How does a small protein grip a row of helices whose greasy side chains lie among polar and charged ones? That is the problem posed by this site on FliS, a flagellar secretion chaperone from Cellvibrionaceae. Leucines, a valine and a tyrosine offer surface to bury, but covering them also means approaching glutamines and glutamates, which need water or a polar partner.

The target sequence is: MKSYDTKKAASQYRQLGLQGQVADASPHRLIQLLFEGVLQRLDAALAAGERKDIATTGEQLGRAIAIIEGLRDSLNLEAGEIAGQLDSLYEYCAIALLNANRNQNGDQIREVRQLVSVLKSGWDGIAPIENT

The starting design, a 67-residue minibinder, is: MSERERWRRRLEEAVREALRERGPGLSEEEKERKVEIYLILFDVAAYLFGGNFELAFNALMVAVSFA

Modelled complex:
Amino acid sequence: MKSYDTKKAASQYRQLGLQGQVADASPHRLIQLLFEGVLQRLDAALAAGERKDIATTGEQLGRAIAIIEGLRDSLNLEAGEIAGQLDSLYEYCAIALLNANRNQNGDQIREVRQLVSVLKSGWDGIAPIENT
Amino acid sequence: MSERERWRRRLEEAVREALRERGPGLSEEEKERKVEIYLILFDVAAYLFGGNFELAFNALMVAVSFA
């Protein structure tokens, strides 16, 4: 996909240690997996926050931020305006999650979760071209 | 005014209203940054949804409920 660099995305996925091996994942699927990872970390952070487990909340938010930074590092900023817009959105999300952890603000986590869900929904609607 | 601009303005107003109701601790600068981010997200979402501005607006209104 034009806005992301396939090799960078694969490298970030492996570097972040997500869900084991990805040897045969398409470029489109690699970005899906990064989005899924963010949403899973945010859901775990919300659950930990509900039980007032501050340490687990911070750990899960940190993991979500790392994946978001991986998405940023995977961007092909020369591909056009959309890549720059995504970079701005990912920066906002990372800062918002840092503030959510500092303030123990579950609504900021939910806001970021919805923003990432919108991006993932749009990404899922783009069919990969590598069908046989 | 284009359909895109009509939906975009509706989202902007909804975000500003939510911030008046739920953001008493935010500076005017922080509020304006949030508005800017939602409008950027609208532009990206509308593009990803194939130019379906209503879908982009509706999806983002869920996020506005947490702003």

The binder meets the target with its second and third helices. Each trial alters the best design so far, called the template, and is compared with it. All structures and outcomes here are computed predictions rather than measurements, so real binding may differ.

Q: Is the prediction for A59G a gain, a loss or no difference?

A: Essentially no difference, so the template stays. Binder A59, in the third helix, forms a hydrogen bond with target Q114 through its backbone. That bond needs no side chain, and glycine keeps it.

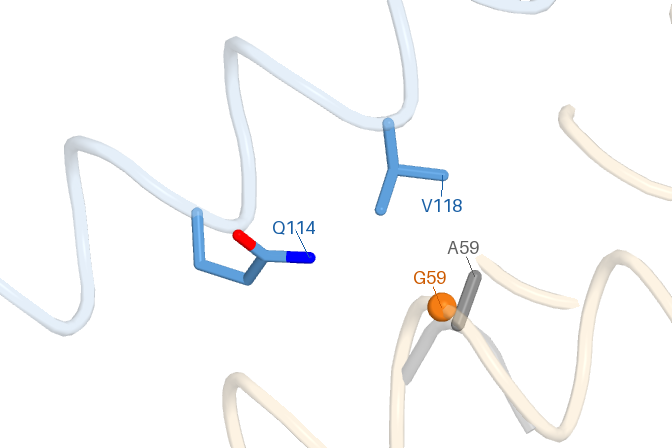
A59G beside target Q114 and V118, with the old side chain gray, the new one orange and target residues blue. In every panel, a dashed line is a polar contact in that particular model; the text follows the consensus of the predictions, so the two can differ.

Q: Will the target be bound less tightly after K34W and I37H?

A: Yes, far less tightly, according to the prediction. In the template, both second-helix residues rest against target Y92, and K34 also forms a salt bridge with target E111. The variant cannot be placed reliably on the target. Losing the charge or crowding in two rings could be responsible, but the trial cannot separate the changes. Neither is kept.

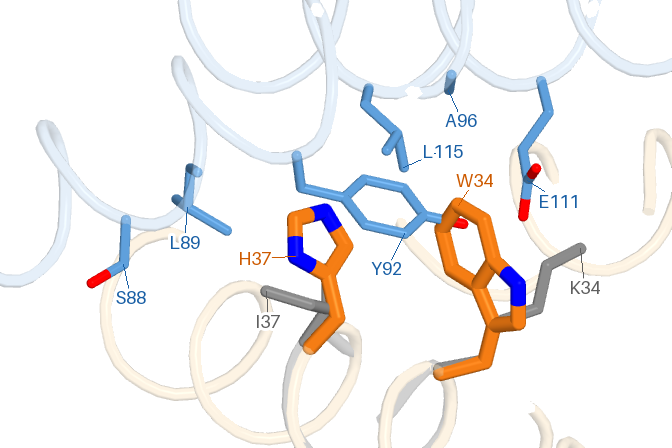
K34W and I37H laid onto the template's pose, near target Y92, L89 and E111.

Q: What does I37L do to the interaction with the target?

A: It greatly loosens the modelled interaction and is dropped. Isoleucine lies against target Y92, whereas with leucine the binder's placement becomes uncertain. The two are equally large and similarly greasy, which suggests that the position of the branch matters here.

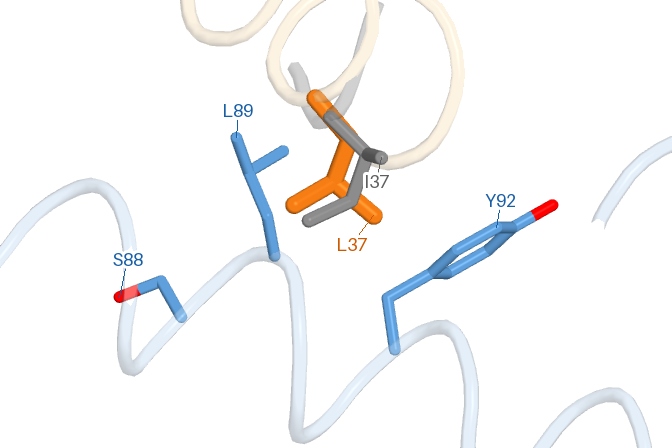
I37L beside target S88, L89 and Y92.

Q: How is V44L expected to bind relative to the template?

A: Binding is likely impaired, so valine stays. From the second helix, V44 contacts target Q85 and L89. Leucine keeps Q85 and reaches target I82 and L86, but gives up L89, as does binder I40. The longer side chain may shift how the helix sits, so reaching new neighbors need not mean a better fit.

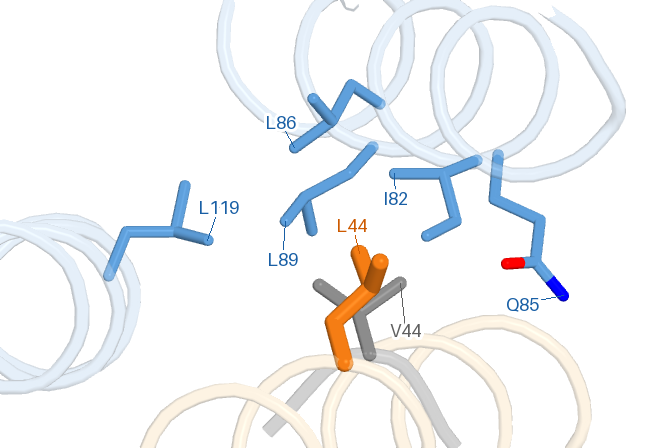
V44L among target I82, Q85, L86 and L89.

Q: Gain, loss or no difference from V44Y?

A: A large predicted loss, and the change is discarded. Valine's fit against target Q85 and L89 gives way to a complex with no dependable arrangement. Together with the leucine result, this suggests that room is limited at position 44.

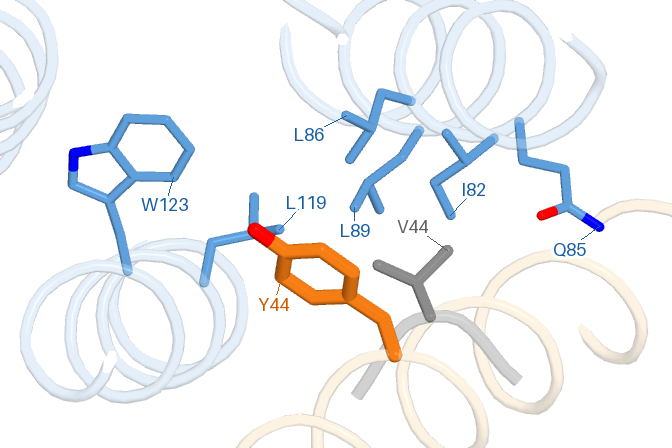
V44Y near target Q85, L89, L119 and W123.

Q: Will the target be held less tightly after K34N?

A: Yes, the predicted hold is much weaker, so lysine remains. Its long carbon chain lies along target Y92 while its charged tip pairs with target E111. Asparagine is short and neutral and probably does neither job, although the variant's position is too uncertain to check.

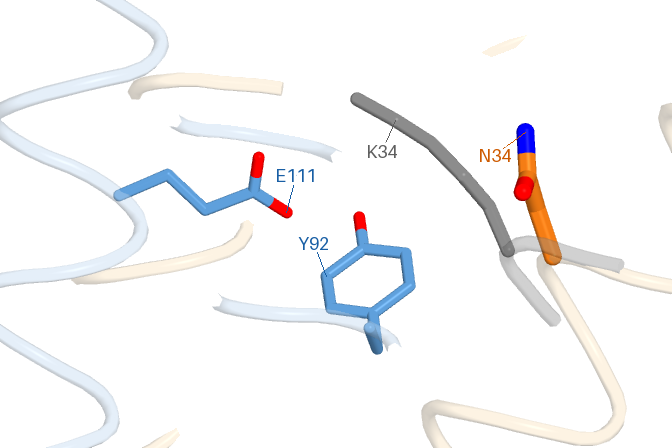
K34N beside target Y92 and E111.

Q: What do L48D and A63S together do to the interaction?

A: They are predicted to loosen it, and both are left behind. On the second helix, aspartate keeps leucine's contact with target G122 and adds target M1 and I126. On the third, serine touches target Q114 as alanine does, but binder A59 loses its hydrogen bond to that residue. A charge among nonpolar neighbors is a plausible cost, though the serine may contribute too.

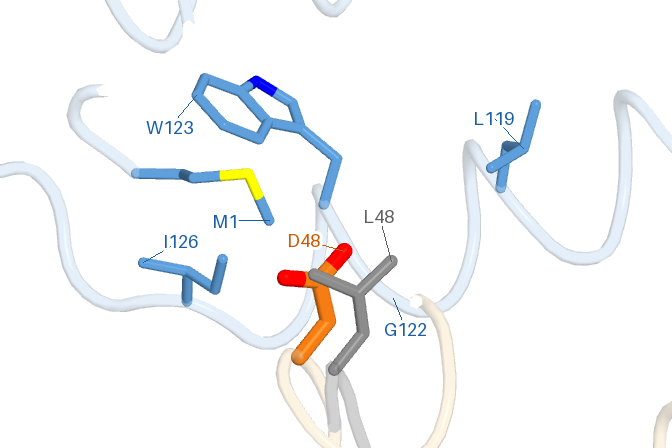
L48D near target M1, G122 and I126.

Q: What is the expected outcome of A67L relative to the template?

A: Binding is likely improved, and this variant becomes the template. At the binder's C-terminal tip, alanine only grazes target E111, while leucine brushes both E111 and Y92. Binder K34 also trades its salt bridge with target E111 for a hydrogen bond to target Y92. Leucine may help cover this edge of the interface, but such light contacts are a thin explanation.

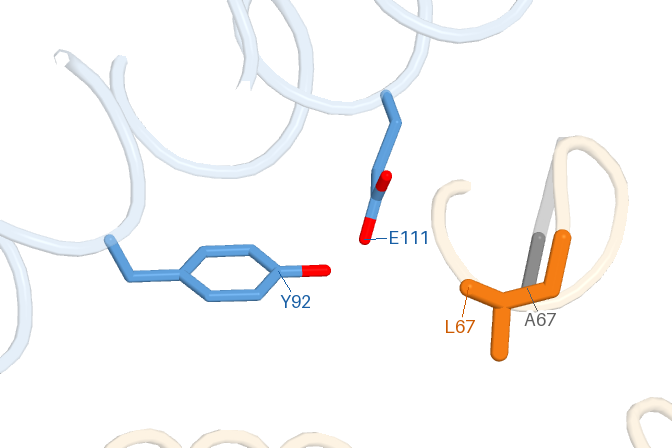
A67L beside target Y92 and E111.

Q: Gain, loss or no difference from I37S with L67Y?

A: A large computed loss, so the template is unchanged. Serine still touches target Y92, and the new tyrosine sits more fully against target E111 than leucine does. Binder K34 regains its salt bridge, while binder Y38 loses its packing against target E111. Serine offers little greasy surface and position 37 is already known to be sensitive, but neither change is tested alone.

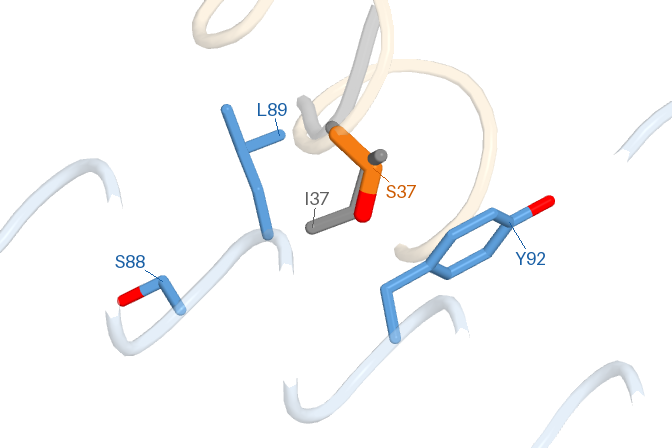
I37S beside target S88, L89 and Y92.

Q: Will the target be bound less tightly after V44Q?

A: Yes, it is expected to be bound far less tightly, and valine is retained. In the current template V44 nestles among target I82, Q85 and L89, whereas the glutamine variant finds no trustworthy placement. Glutamine is both longer and more polar, so the result fits a preference for something compact and nonpolar.

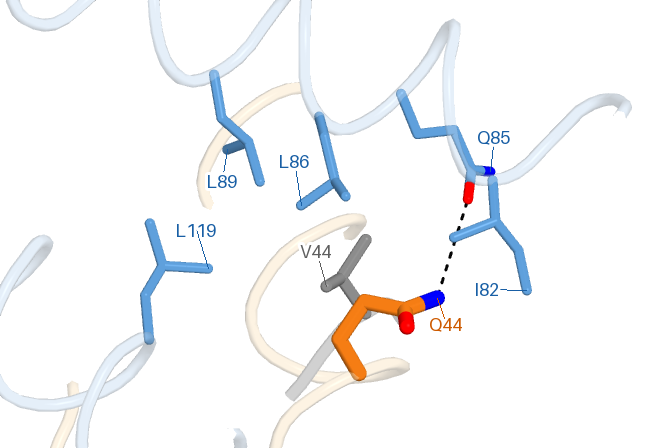
V44Q among target I82, Q85, L86 and L89.

Q: What do Y38F and F49Y do to the interaction?

A: They sharply loosen it in the prediction, and neither is adopted. Both positions lie on the second helix. Y38F removes the hydroxyl that bonds to target E111, and F49Y adds one to a ring lying over target V118, S121 and G122. Either could be costly, and the modelled complex is too doubtful to tell which.

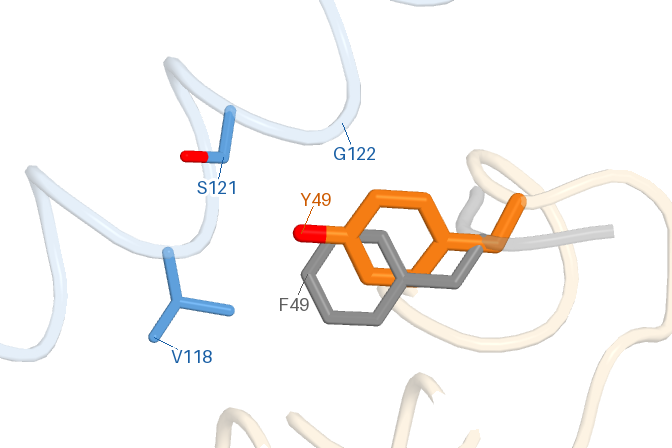
F49Y beside target V118, S121 and G122.

Q: How is Y38F with Y47R expected to compare with the template?

A: Binding is likely much impaired, so the pair is dropped. Phenylalanine still lies against target E111 and L115 but cannot make the hydrogen bond. Farther along the same helix, arginine only skims target I82, where tyrosine makes firm contact. Both poor results with Y38F hint that its lost hydroxyl matters, though each involves a second change.

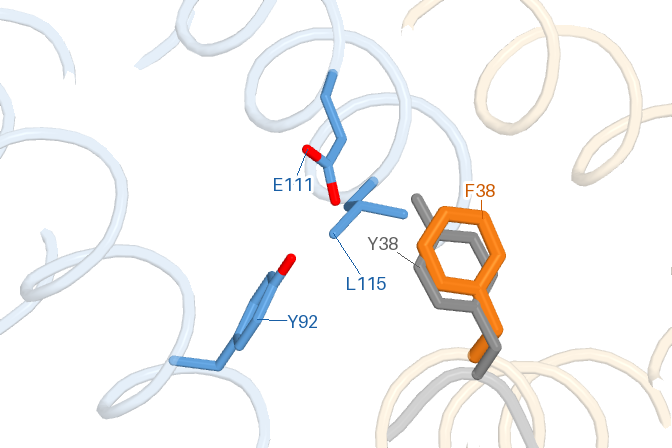
Y38F near target Y92, E111 and L115.

Q: Gain, loss or no difference from L67M?

A: No real difference is predicted, so leucine stays. Methionine keeps the faint contact with target E111 and loses the one with target Y92. Binder K34 switches from its hydrogen bond back to the salt bridge, which suggests that its choice of partner is not what made A67L helpful.

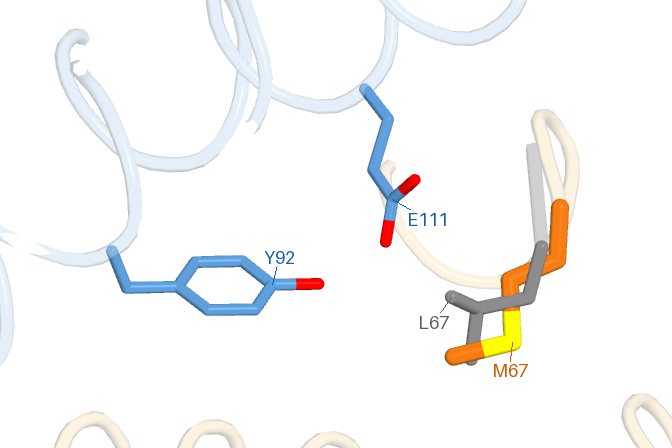
L67M beside target Y92 and E111.

Q: What does S65R do to the interaction with the target?

A: It tightens the predicted interaction and joins the template. Neither serine nor arginine makes lasting contact with the target from this third-helix position. Elsewhere, binder I37 picks up target S88, but the contacts do not clearly explain the gain.

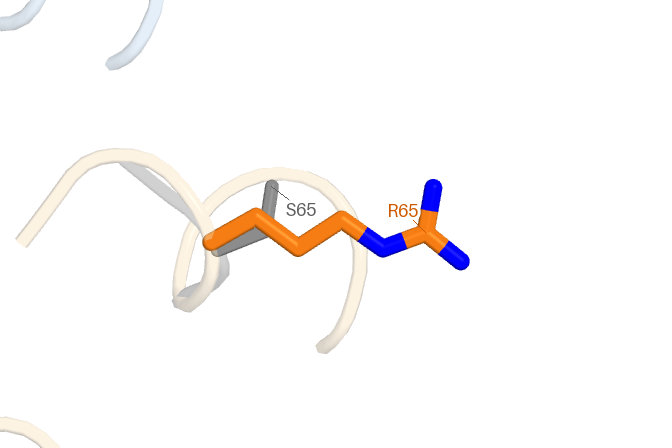
S65R, with no target residue close enough to be drawn.

Q: Will the target be held less tightly after L41V?

A: No, about equally tightly by prediction, and the template keeps leucine. From the middle of the second helix, L41 touches target L89, L115 and L119. The shorter valine misses L119, and binder I40 and V44 also lose touch with target L89. The position appears to tolerate a smaller nonpolar side chain.

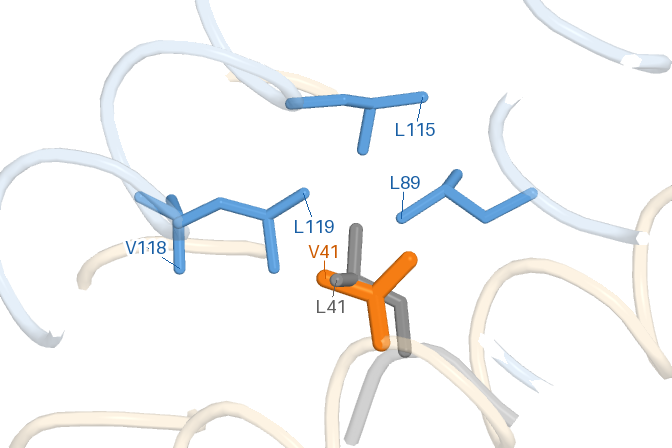
L41V among target L89, L115, V118 and L119.

Q: What is the expected outcome of L41Y with V62G relative to the template?

A: Binding is likely improved, and both changes are carried forward. Tyrosine meets target L89, L115 and L119 just as leucine does, while glycine in the third helix gives up most of valine's contact with target Q114. Binder A59 now reaches target V118, although binder R33 loses its salt bridge to target E91. The ring may fill the space better, or trimming position 62 may let its helix settle closer, so neither change can take the credit alone.

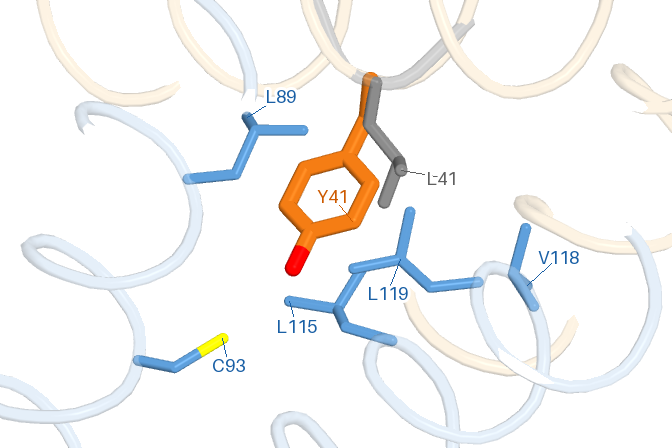
L41Y among target L89, C93, L115 and L119.

The best design overall carries L41Y, V62G, S65R and A67L. It is predicted to bind far better than the start, with a confidently modelled interface.

Its sequence is: MSERERWRRRLEEAVREALRERGPGLSEEEKERKVEIYLIYFDVAAYLFGGNFELAFNALMGAVRFL

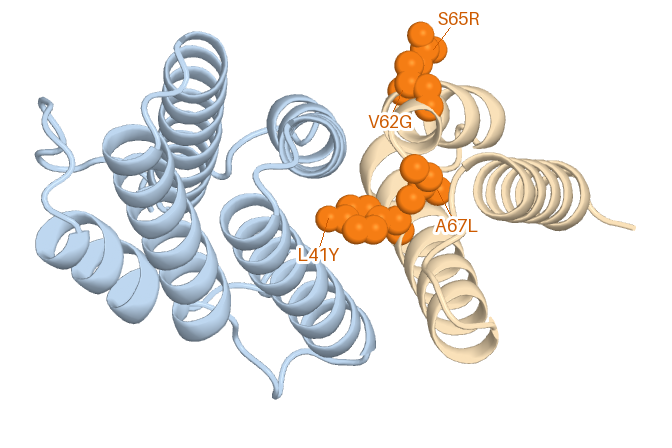
The whole final complex, with the target pale blue, the binder pale orange and side chains that differ from the start as orange spheres.

For this target, the predictions favor a nonpolar binder face with a few well-placed polar groups. At its center, position 41 covers target L89 and L115 and accepts leucine, valine or, alongside G62, tyrosine. Its neighbors are more selective, with isoleucine preferred at 37 against target Y92 and compact valine at 44 against target I82, Q85 and L89. Binder Y47, L48, F49 and L60 extend the nonpolar face, while F66 lies over the target's polar rim.

Toward that rim, the predictions favor lysine at binder position 34, paired with target Y92 or E111, and probably tyrosine at 38 for its bond to target E111. They also prefer leucine or methionine to alanine at 67, and arginine to serine at 65. They argue against enlarging position 44, reshaping 37 or making 34 short and neutral and, less certainly, against removing the hydroxyl at 38 or putting a negative charge at 48.